# Mutating an antibody Fv against the chaperone NapD

The target is NapD from Sutterella, or possibly one domain of it: MNCSAVLVVARPGRLDAAAEAVAQVEGVFVHQRDEDHDRLICTIEAETEREEVARFNAVSRLEPVLDASLLSHYVGLDADE

The starting Fv: VH: QVQLQESGPGLVAPSQSLSITCTVSGFSLSDYDVNWVRQPPGKGLEWLGMILDDGDTYYNSALKSRLSISKDNSKSQVFLKMNSLHTDDTARYYCARELFGILAYWGQGTTVTVSS VL: DIVLTQSPASLSASVGETVTITCRASGNIGIKLAWYQQKQGKSPQLLVYYTSLLADGVPSRFSGSGSGTQYSLKINSLQPDDFGSYYCQHTPGNTATFGGGTKLEIK

Predicted complex (target, then binder):
Amino acid sequence: MNCSAVLVVARPGRLDAAAEAVAQVEGVFVHQRDEDHDRLICTIEAETEREEVARFNAVSRLEPVLDASLLSHYVGLDADE
Amino acid sequence: QVQLQESGPGLVAPSQSLSITCTVSGFSLSDYDVNWVRQPPGKGLEWLGMILDDGDTYYNSALKSRLSISKDNSKSQVFLKMNSLHTDDTARYYCARELFGILAYWGQGTTVTVSS
Amino acid sequence: DIVLTQSPASLSASVGETVTITCRASGNIGIKLAWYQQKQGKSPQLLVYYTSLLADGVPSRFSGSGSGTQYSLKINSLQPDDFGSYYCQHTPGNTATFGGGTKLEIK
């Protein structure tokens, strides 16, 4: 299980649309909104690096999303017990 | 394991065209973006362009009129073509795979000398 | 068009010293700033991405920081293997820009 914390910057005035669109991407979860700067704090969870990259790219390419950036990246967070 | 290897002509005459092939392994070109970067002797790195997993391409605006990037996913190959070569195009040419938008994996590079 | 200016262009230092290399952007680039190391005759290698995240296998004596237009790479307790060139890079989506480089030489 891979997990990344991601900063999503919405296009100006598009924070609500960005939050809605991001929440629809599989394995992507919105945790915080910064309305003053049109930003979201999200996590991306995936089984493999390939899936994690695909989800990051999908988020980055959403119409109301201006930019996506990694805040942290964790590999091997499996619940082995 | 992720590997990239560039193969090019070595020596090319001015005004001719350059073709370089990047052969990749350990990942699919349908899943990752690949960039081209060059480095003239004794100088810094210059980004040339990229090809996305979906085949869209983007180029350095100063070089765009002379550059073409393409790929063949089934052969695991990315191609760089540059037309109208000048001696200033002498450089080591690299391909690199992205990871989250950052150039995490680089080939060894191939040296191209443009000289008559 | 974002321009990245690295300073210093070259730097001499002794093993065991701590050095800081800077990268200044011509406009606000957020946290999308990476650092690469290139040893003589080798390909560049990723050291730091998204301003402060260390690439796999990079020693913790390397650290990146910055925001807005000013970014730094700090190398604590220099080792002989750290000498070479360092480049910053900004990747604003469908383009990329490298800084001019900093050559770190042994004193």
């Amino acid at each position: 299980m891979n997990c990344s914390a991601v900063l999503v910057v919405a296009r100006p005035g598009r924070l609500d649309a960005a939050a809605e669109a991001v929440a629809q991407v599989e394995g992507v979860f919105v945790h915080q909104r910064d309305e003053d700067h049109d930003r979201l704090i999200c996590t991306i969870e995936a089984e493999t690096e390939r899936e994690e990259v695909a989800r990051f790219n999908a988020v980055s390419r959403l119409e109301p999303v201006l930019d996506a950036s990694l805040l942290s990246h964790y590999v091997g967070l499996d619940a082995d017990e | 394991q992720v590997q990239l290897q560039e193969s090019g002509p070595g020596l090319v005459a001015p005004s001719q065209s350059l073709s370089i092939t990047c052969t990749v392994s350990g990942f699919s070109l349908s899943d990752y973006d690949v960039n081209w970067v060059r480095q003239p002797p004794g100088k810094g790195l210059e980004w040339l362009g990229m090809i996305l997993d979906d085949g869209d391409t983007y180029y350095n605006s100063a070089l765009k009129s002379r550059l073409s990037i393409s790929k063949d996913n089934s052969k695991s190959q990315v191609f760089l073509k540059m037309n109208s070569l000048h001696t200033d195009d002498t450089a080591r040419y690299y391909c690199a795979r992205e990871l989250f938008g950052i150039l995490a994996y680089w080939g060894q590079g191939t040296t191209v000398t443009v000289s008559s | 068009d974002i321009v990245l200016t690295q300073s210093p262009a070259s730097l001499s230092a002794s093993v065991g010293e701590t050095v800081t290399i800077t990268c200044r952007a011509s406009g606000n680039i957020g946290i999308k700033l990476a650092w690469y190391q290139q040893k003589q005759g080798k390909s560049p290698q990723l050291l730091v991405y998204y301003t402060s995240l260390l690439a796999d296998g990079v020693p913790s004596r390397f650290s990146g920081s910055g925001s807005g237009t000013q970014y730094s790479l700090k190398i604590n307790s220099l080792q002989p293997d750290d000498f070479g060139s360092y480049y910053c890079q900004h990747t604003p989506g469908n383009t990329a820009t490298f800084g001019g480089g900093t050559k770190l030489e042994i004193k």

The site spans a helical face of NapD (E49 to R61) and the neighbouring strand region (L66 to H73). Antibody residues are labelled VH or VL and numbered sequentially along each chain; unlabelled residues are NapD's.

VH covers the helix, with salt bridges from VH R97 to E49 and from VH D33 and VH D53 to R61. VH F100 sits between helix and strand, and VL lies along the strand. Each mutant is compared with the template, meaning the best design so far. All structures and binding changes here come from a model's predictions, and none is measured.

## 1. VH R97H + VL Y49F

Predicted binding is greatly reduced by VH R97H + VL Y49F, and the model cannot place the Fv reliably. In the template, VH R97 forms a salt bridge with E49 and framework residue VL Y49 rests against L70. Histidine is shorter than arginine and mostly neutral, so it probably cannot keep the bridge, while phenylalanine removes only a hydroxyl. The lost charge is the likelier cause, though the pair does not prove it.

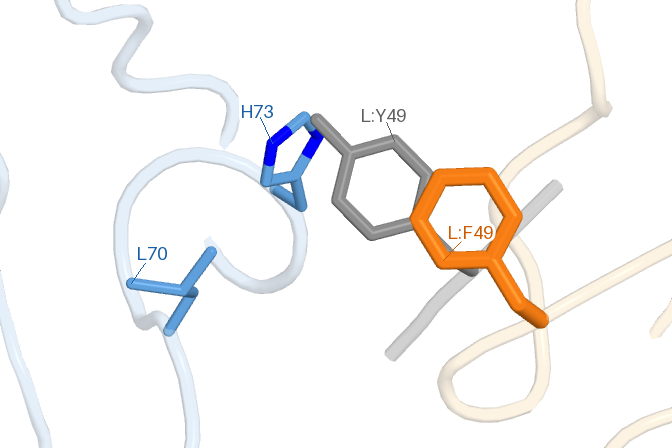
VL Y49F near L70 and H73, with the old side chain gray, the new one orange and target residues blue. Only one of the repeated predictions is pictured each time, with dashes for its possible hydrogen bonds; the text goes by what most predictions agree on, which may be fewer bonds.

## 2. VL K32N

With VL K32N, the modelled interaction gets weaker. This CDR-L1 lysine touches D67 and S69, forms a salt bridge with D67 and hydrogen-bonds to the A68 backbone. Asparagine trades all that for a backbone hydrogen bond with S69, and the pose shifts.

VH D31 gains a salt bridge with R50, VL I31 meets L7, and VL Y50 bonds to the L70 backbone. However, VH Y32 loses E49 and V53, and VH R97 loses its bridge to E49. In this template, the lysine seems to help hold the whole Fv in position.

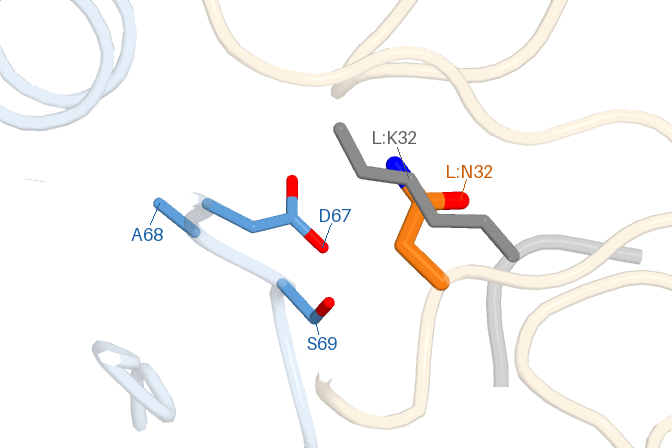
VL K32N beside D67, A68 and S69.

## 3. VH L52E + VL K32T

The combination VH L52E + VL K32T sharply reduces predicted binding, leaving the pose uncertain. VH L52 lies against R61. Glutamate might pair with that arginine, but it also adds negative charge near VH D33 and VH D53, which already do so. Threonine at VL 32 cannot make the salt bridge to D67. Either change could be responsible.

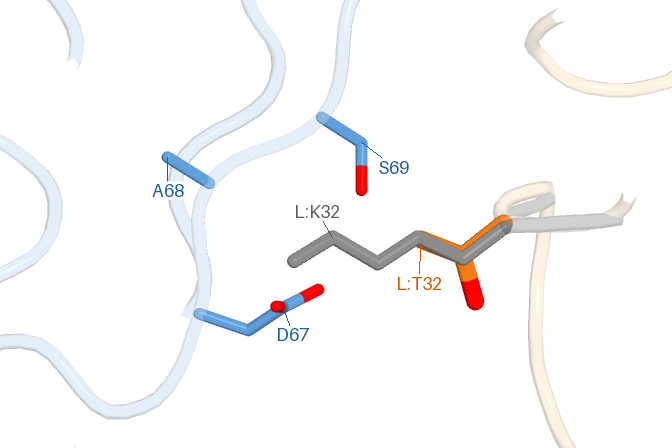
VL K32T overlaid on the template's pose, with D67, A68 and S69.

## 4. VH D53L + VL Y50F

The modelled interaction is much weaker with VH D53L + VL Y50F, and no dependable complex emerges. Leucine removes a carboxylate that pairs with R61. Phenylalanine keeps the ring that VL Y50 lays against S69 and L70, but drops its hydroxyl. The salt bridge looks like the larger loss, although the two are not separated.

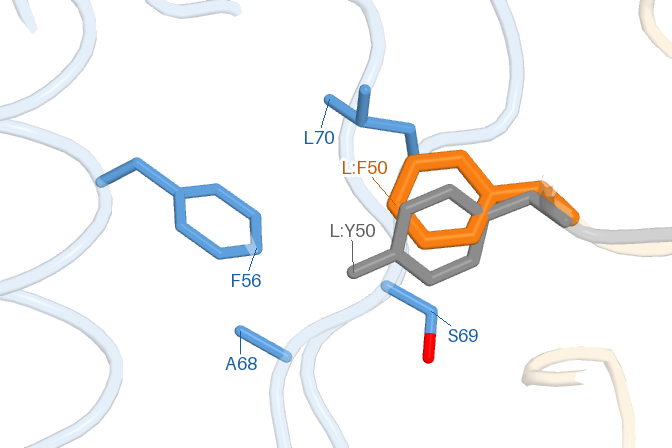
VL Y50F superimposed on the template's pose, near F56, S69 and L70.

## 5. VL G93Q

VL G93Q improves predicted binding. The CDR-L3 glycine makes no lasting contact with NapD, whereas glutamine reaches out and hydrogen-bonds to the S60 backbone. The gain plausibly comes from adding a polar contact at a previously unused position. This mutant becomes the template.

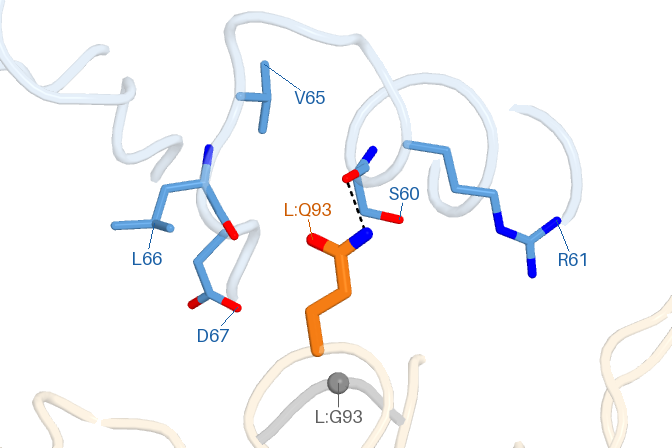
VL G93Q with S60, R61, V65, L66 and D67.

## 6. VH L52Q + VL P92F

With VH L52Q + VL P92F, the modelled interaction gets stronger. VH 52 only grazes R61, both as leucine in the current template and as glutamine. The visible difference is in CDR-L3, where proline stays clear of the target and phenylalanine settles against L66 and D67. A large ring suits a hydrophobic neighbour like L66, though this pair alone cannot assign the credit. Both mutations join the template.

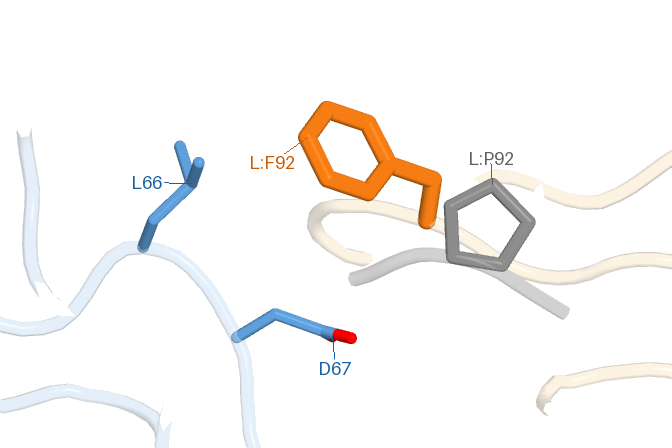
VL P92F next to L66 and D67.

## 7. VH Q52N

Predicted binding drops steeply with VH Q52N, and the placement of the Fv becomes unreliable. Asparagine keeps the amide but is one methylene shorter. Since glutamine only brushes R61, the contacts do not explain so large an effect. The shorter amide might disturb the adjacent VH D53, but that is speculation.

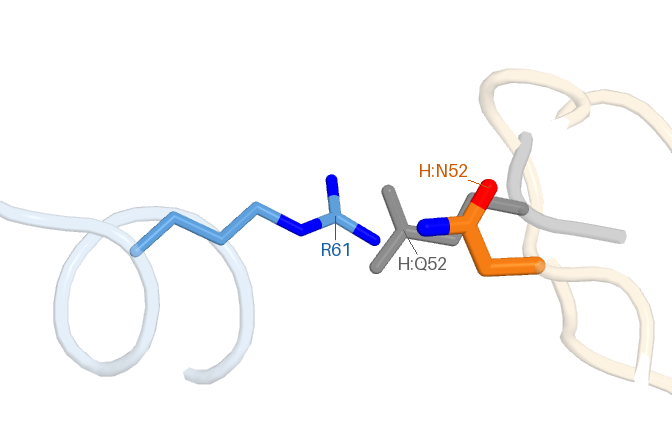
VH Q52N beside R61.

## 8. VH D31Q + VL K32Y

VH D31Q + VL K32Y makes the modelled interaction far weaker, with no trustworthy pose. VH D31 rests against R50, so glutamine removes a negative charge next to a positive one. Tyrosine replaces the VL K32 salt bridge to D67 with a bulky, neutral ring. Both sites lose charge complementarity, and their effects cannot be told apart.

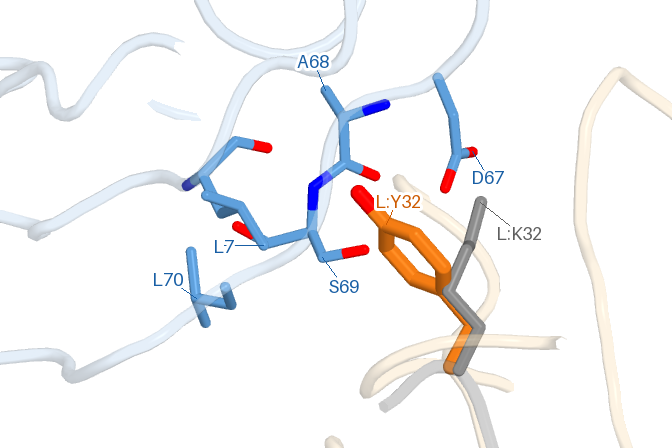
VL K32Y laid onto the template's pose, with L7, D67, A68 and S69.

## 9. VH Y32H

The single mutation VH Y32H greatly reduces predicted binding, and the model no longer settles on a complex. This CDR-H1 tyrosine hydrogen-bonds to E49 and leans against V53. Histidine is also aromatic and can form hydrogen bonds, but it is shorter and more polar. It probably cannot reach E49 and cover V53 at once.

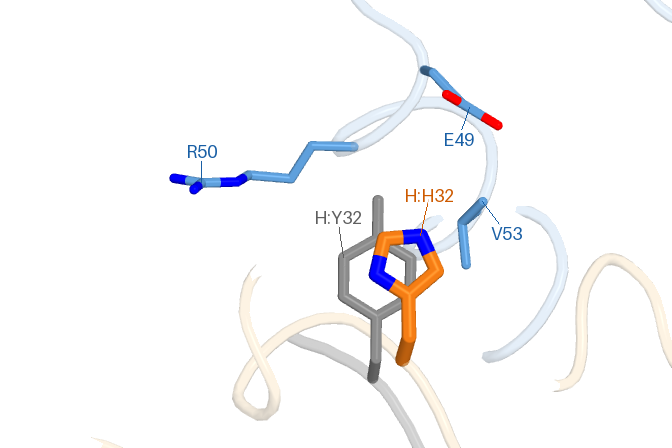
VH Y32H with E49, R50 and V53.

## 10. VH D31I + VH R97W

A far weaker modelled interaction follows from VH D31I + VH R97W, and the binding geometry is left in doubt. Isoleucine replaces the acid beside R50, and tryptophan cannot form a salt bridge with E49. Two hydrophobic side chains facing the charged end of the helix seem a poor match, though neither is tested alone.

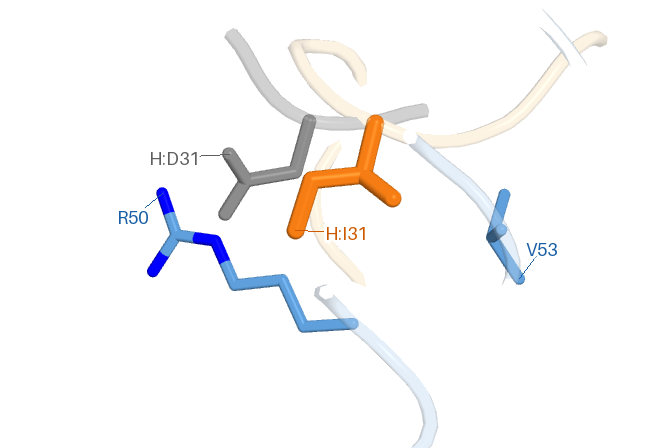
VH D31I near R50 and V53.

## 11. VH F100Y + VL Y49H

For VH F100Y + VL Y49H, predicted binding is strongly reduced and the pose is unresolved. VH F100 nestles among E52, V53, F56, L70 and H73. Tyrosine adds a hydroxyl that this largely hydrophobic pocket may not accommodate, while histidine at VL 49 offers L70 a smaller, more polar ring. Either could spoil the packing around L70.

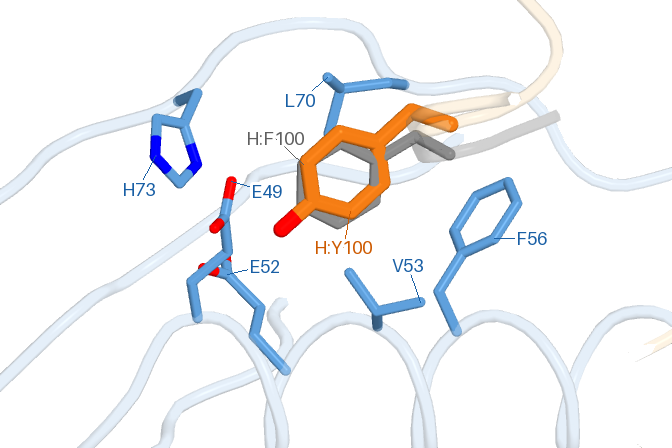
VH F100Y among E52, V53, F56, L70 and H73.

## 12. VH Y32G + VH G101D

The modelled interaction weakens sharply with VH Y32G + VH G101D, and no convincing arrangement is found. Glycine removes the side chain that engages E49 and V53. VH G101 has no regular contact, but aspartate there adds bulk and charge right after VH F100. Given mutant 9, losing the tyrosine could be enough, so this says little about the aspartate.

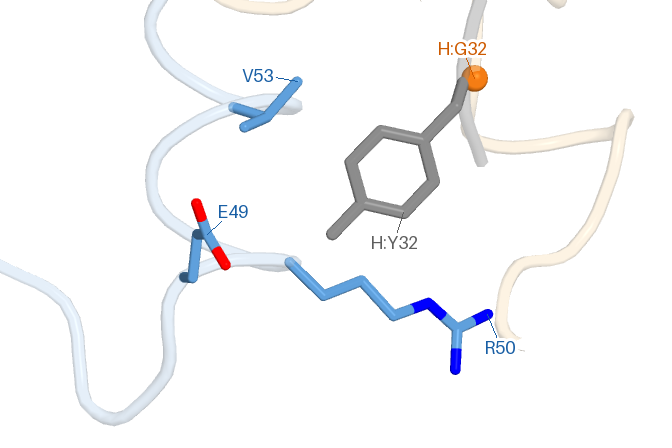
VH Y32G with E49, R50 and V53.

## 13. VH D53T + VH F100L

VH D53T + VH F100L leaves predicted binding much reduced and the docking uncertain. Threonine lacks the charge to pair with R61. Leucine stays hydrophobic, but it is smaller than phenylalanine and lacks the flat face that suits F56 and H73. Both losses are plausible, and their shares are unknown.

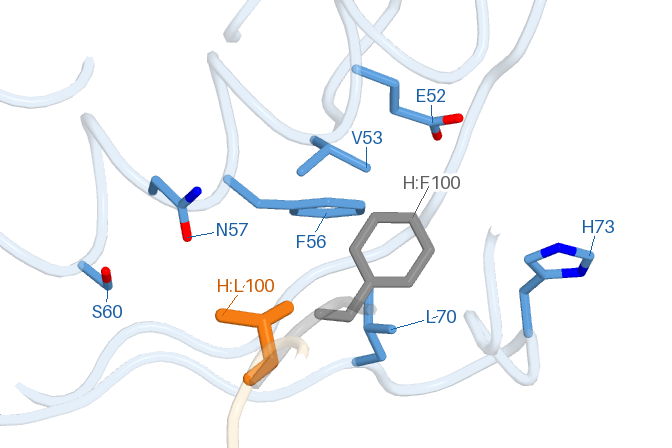
VH F100L with V53, F56, L70 and H73.

## 14. VL F92V

Predicted binding is greatly reduced by VL F92V. The phenylalanine's contacts with L66 and D67 disappear, and valine, like the original proline, makes no consistent contact. Hydrophobic character alone appears insufficient without the size to reach the strand. This single mutation supports the idea that the ring contributes to the gain in mutant 6.

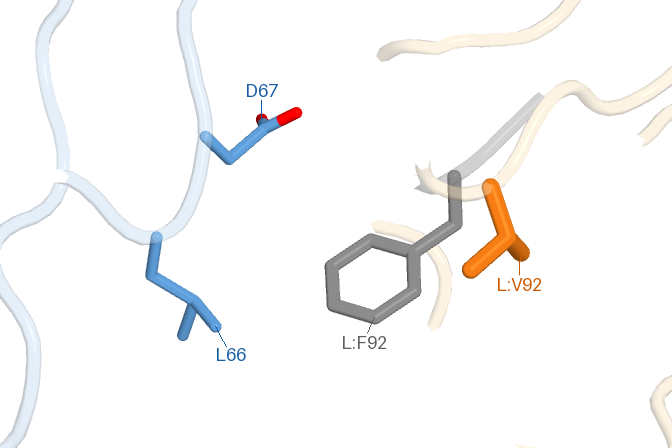
VL F92V beside L66 and D67.

## 15. VH I102V + VL K32N

The modelled interaction gets stronger with VH I102V + VL K32N. VH 102 has no persistent target contact as either residue. VL N32 gives up the salt bridge to D67 and only skims D67 and S69, so the contacts do not explain the gain.

The same VL K32N reduces predicted binding in mutant 2, on the starting design. Perhaps the new CDR-L3 contacts now steady the Fv and make the lysine dispensable, or the valine subtly adjusts CDR-H3. Both mutations are carried into the template.

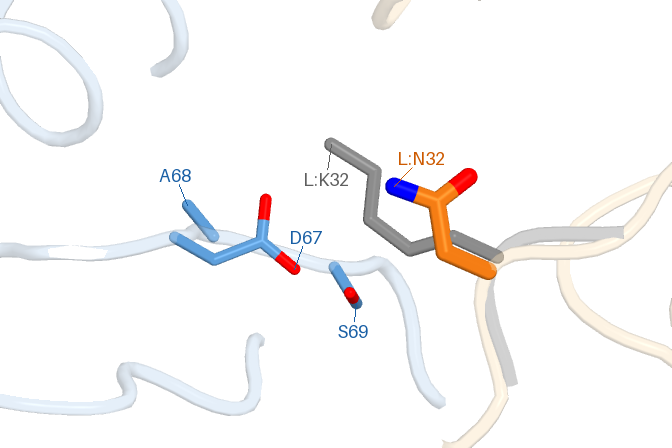
VL K32N with D67, A68 and S69.

## 16. VH D53L + VL F92I

With VH D53L + VL F92I, predicted binding falls a long way and the model is unsure where the Fv sits. Leucine again removes a salt bridge to R61, and isoleucine replaces the ring against L66 with a smaller, branched side chain. The result agrees with mutants 4 and 14 but isolates neither mutation.

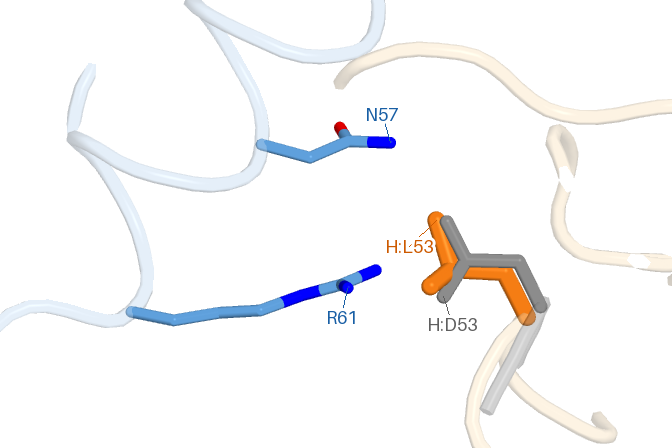
VH D53L overlaid on the template's pose, near N57 and R61.

## 17. VH G101K + VL I31L

Predicted binding is essentially unchanged by VH G101K + VL I31L. The glycine now lightly touches F56, and lysine makes fuller contact, presumably through its aliphatic stem. Leucine at VL 31 meets S69 as isoleucine does, and VL N32 gains a hydrogen bond to S69. The extra contacts bring no net benefit, so the template stays as it is.

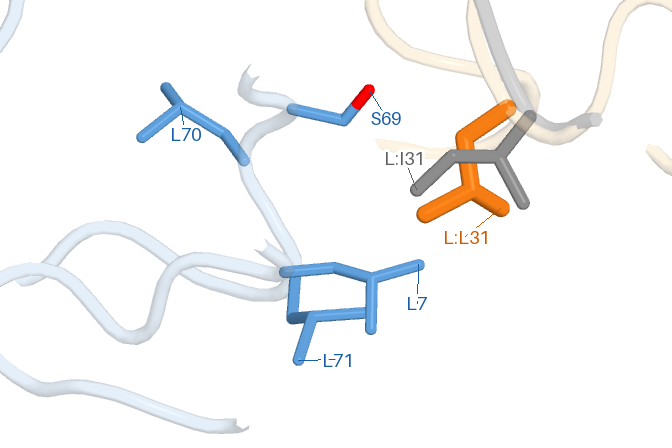
VL I31L with L7, S69, L70 and L71.

## 18. VH E98D

VH E98D makes the modelled interaction much weaker. Neither acid holds a contact with NapD, so the interface offers no direct explanation. The residue lies between VH R97 and VH L99, which both engage E49, and glutamate's extra length may help support the shape of CDR-H3.

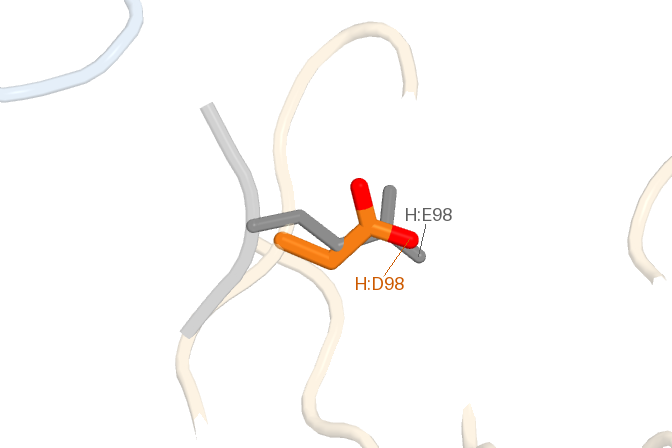
VH E98D with the template laid onto the mutant's pose, where no target residue is close enough to draw.

## The best design and what NapD wants

The best design is mutant 15, which carries VH L52Q + I102V and VL K32N + P92F + G93Q. Its predicted binding is greatly improved over the start, and its interface is modelled with confidence.

Its sequence: VH: QVQLQESGPGLVAPSQSLSITCTVSGFSLSDYDVNWVRQPPGKGLEWLGMIQDDGDTYYNSALKSRLSISKDNSKSQVFLKMNSLHTDDTARYYCARELFGVLAYWGQGTTVTVSS VL: DIVLTQSPASLSASVGETVTITCRASGNIGINLAWYQQKQGKSPQLLVYYTSLLADGVPSRFSGSGSGTQYSLKINSLQPDDFGSYYCQHTFQNTATFGGGTKLEIK

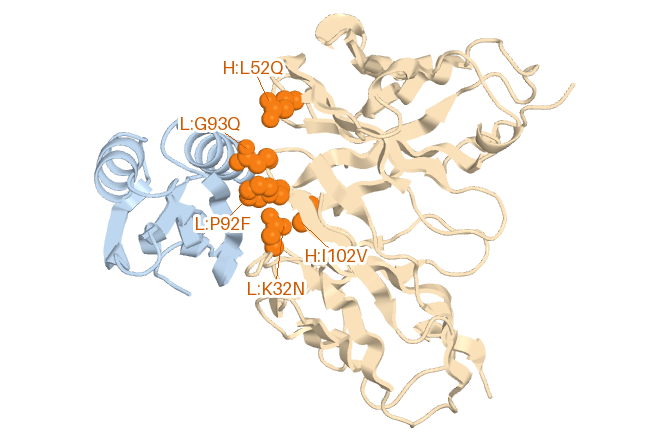
The final complex, with NapD pale blue, the Fv pale orange and side chains that differ from the start as orange spheres.

On the helix, the predictions favor complementary charges: VH R97 opposite E49, VH D33 and VH D53 opposite R61, and VH D31 beside R50. They favor tyrosine at VH 32 to span E49 and V53, and phenylalanine at VH 100 between helix and strand. Among these, only VH Y32 is tested alone; the case for the others rests on paired mutations or contacts.

Along the strand, the predictions favor large rings and hydrophobic side chains: VL F92 against L66, and VL I31, Y49, Y50 and L53 along S69 to S72. Glutamine is preferred to glycine at VL 93, although its bond to S60 is not among the final design's contacts. The choice of lysine or asparagine at VL 32 depends on the rest of the Fv.

The changes to avoid are those that neutralize the salt bridges on the helix or shrink the contacting aromatics. Even conservative shortening, as in VH Q52N and VH E98D, can greatly reduce predicted binding at positions that make little or no contact with NapD.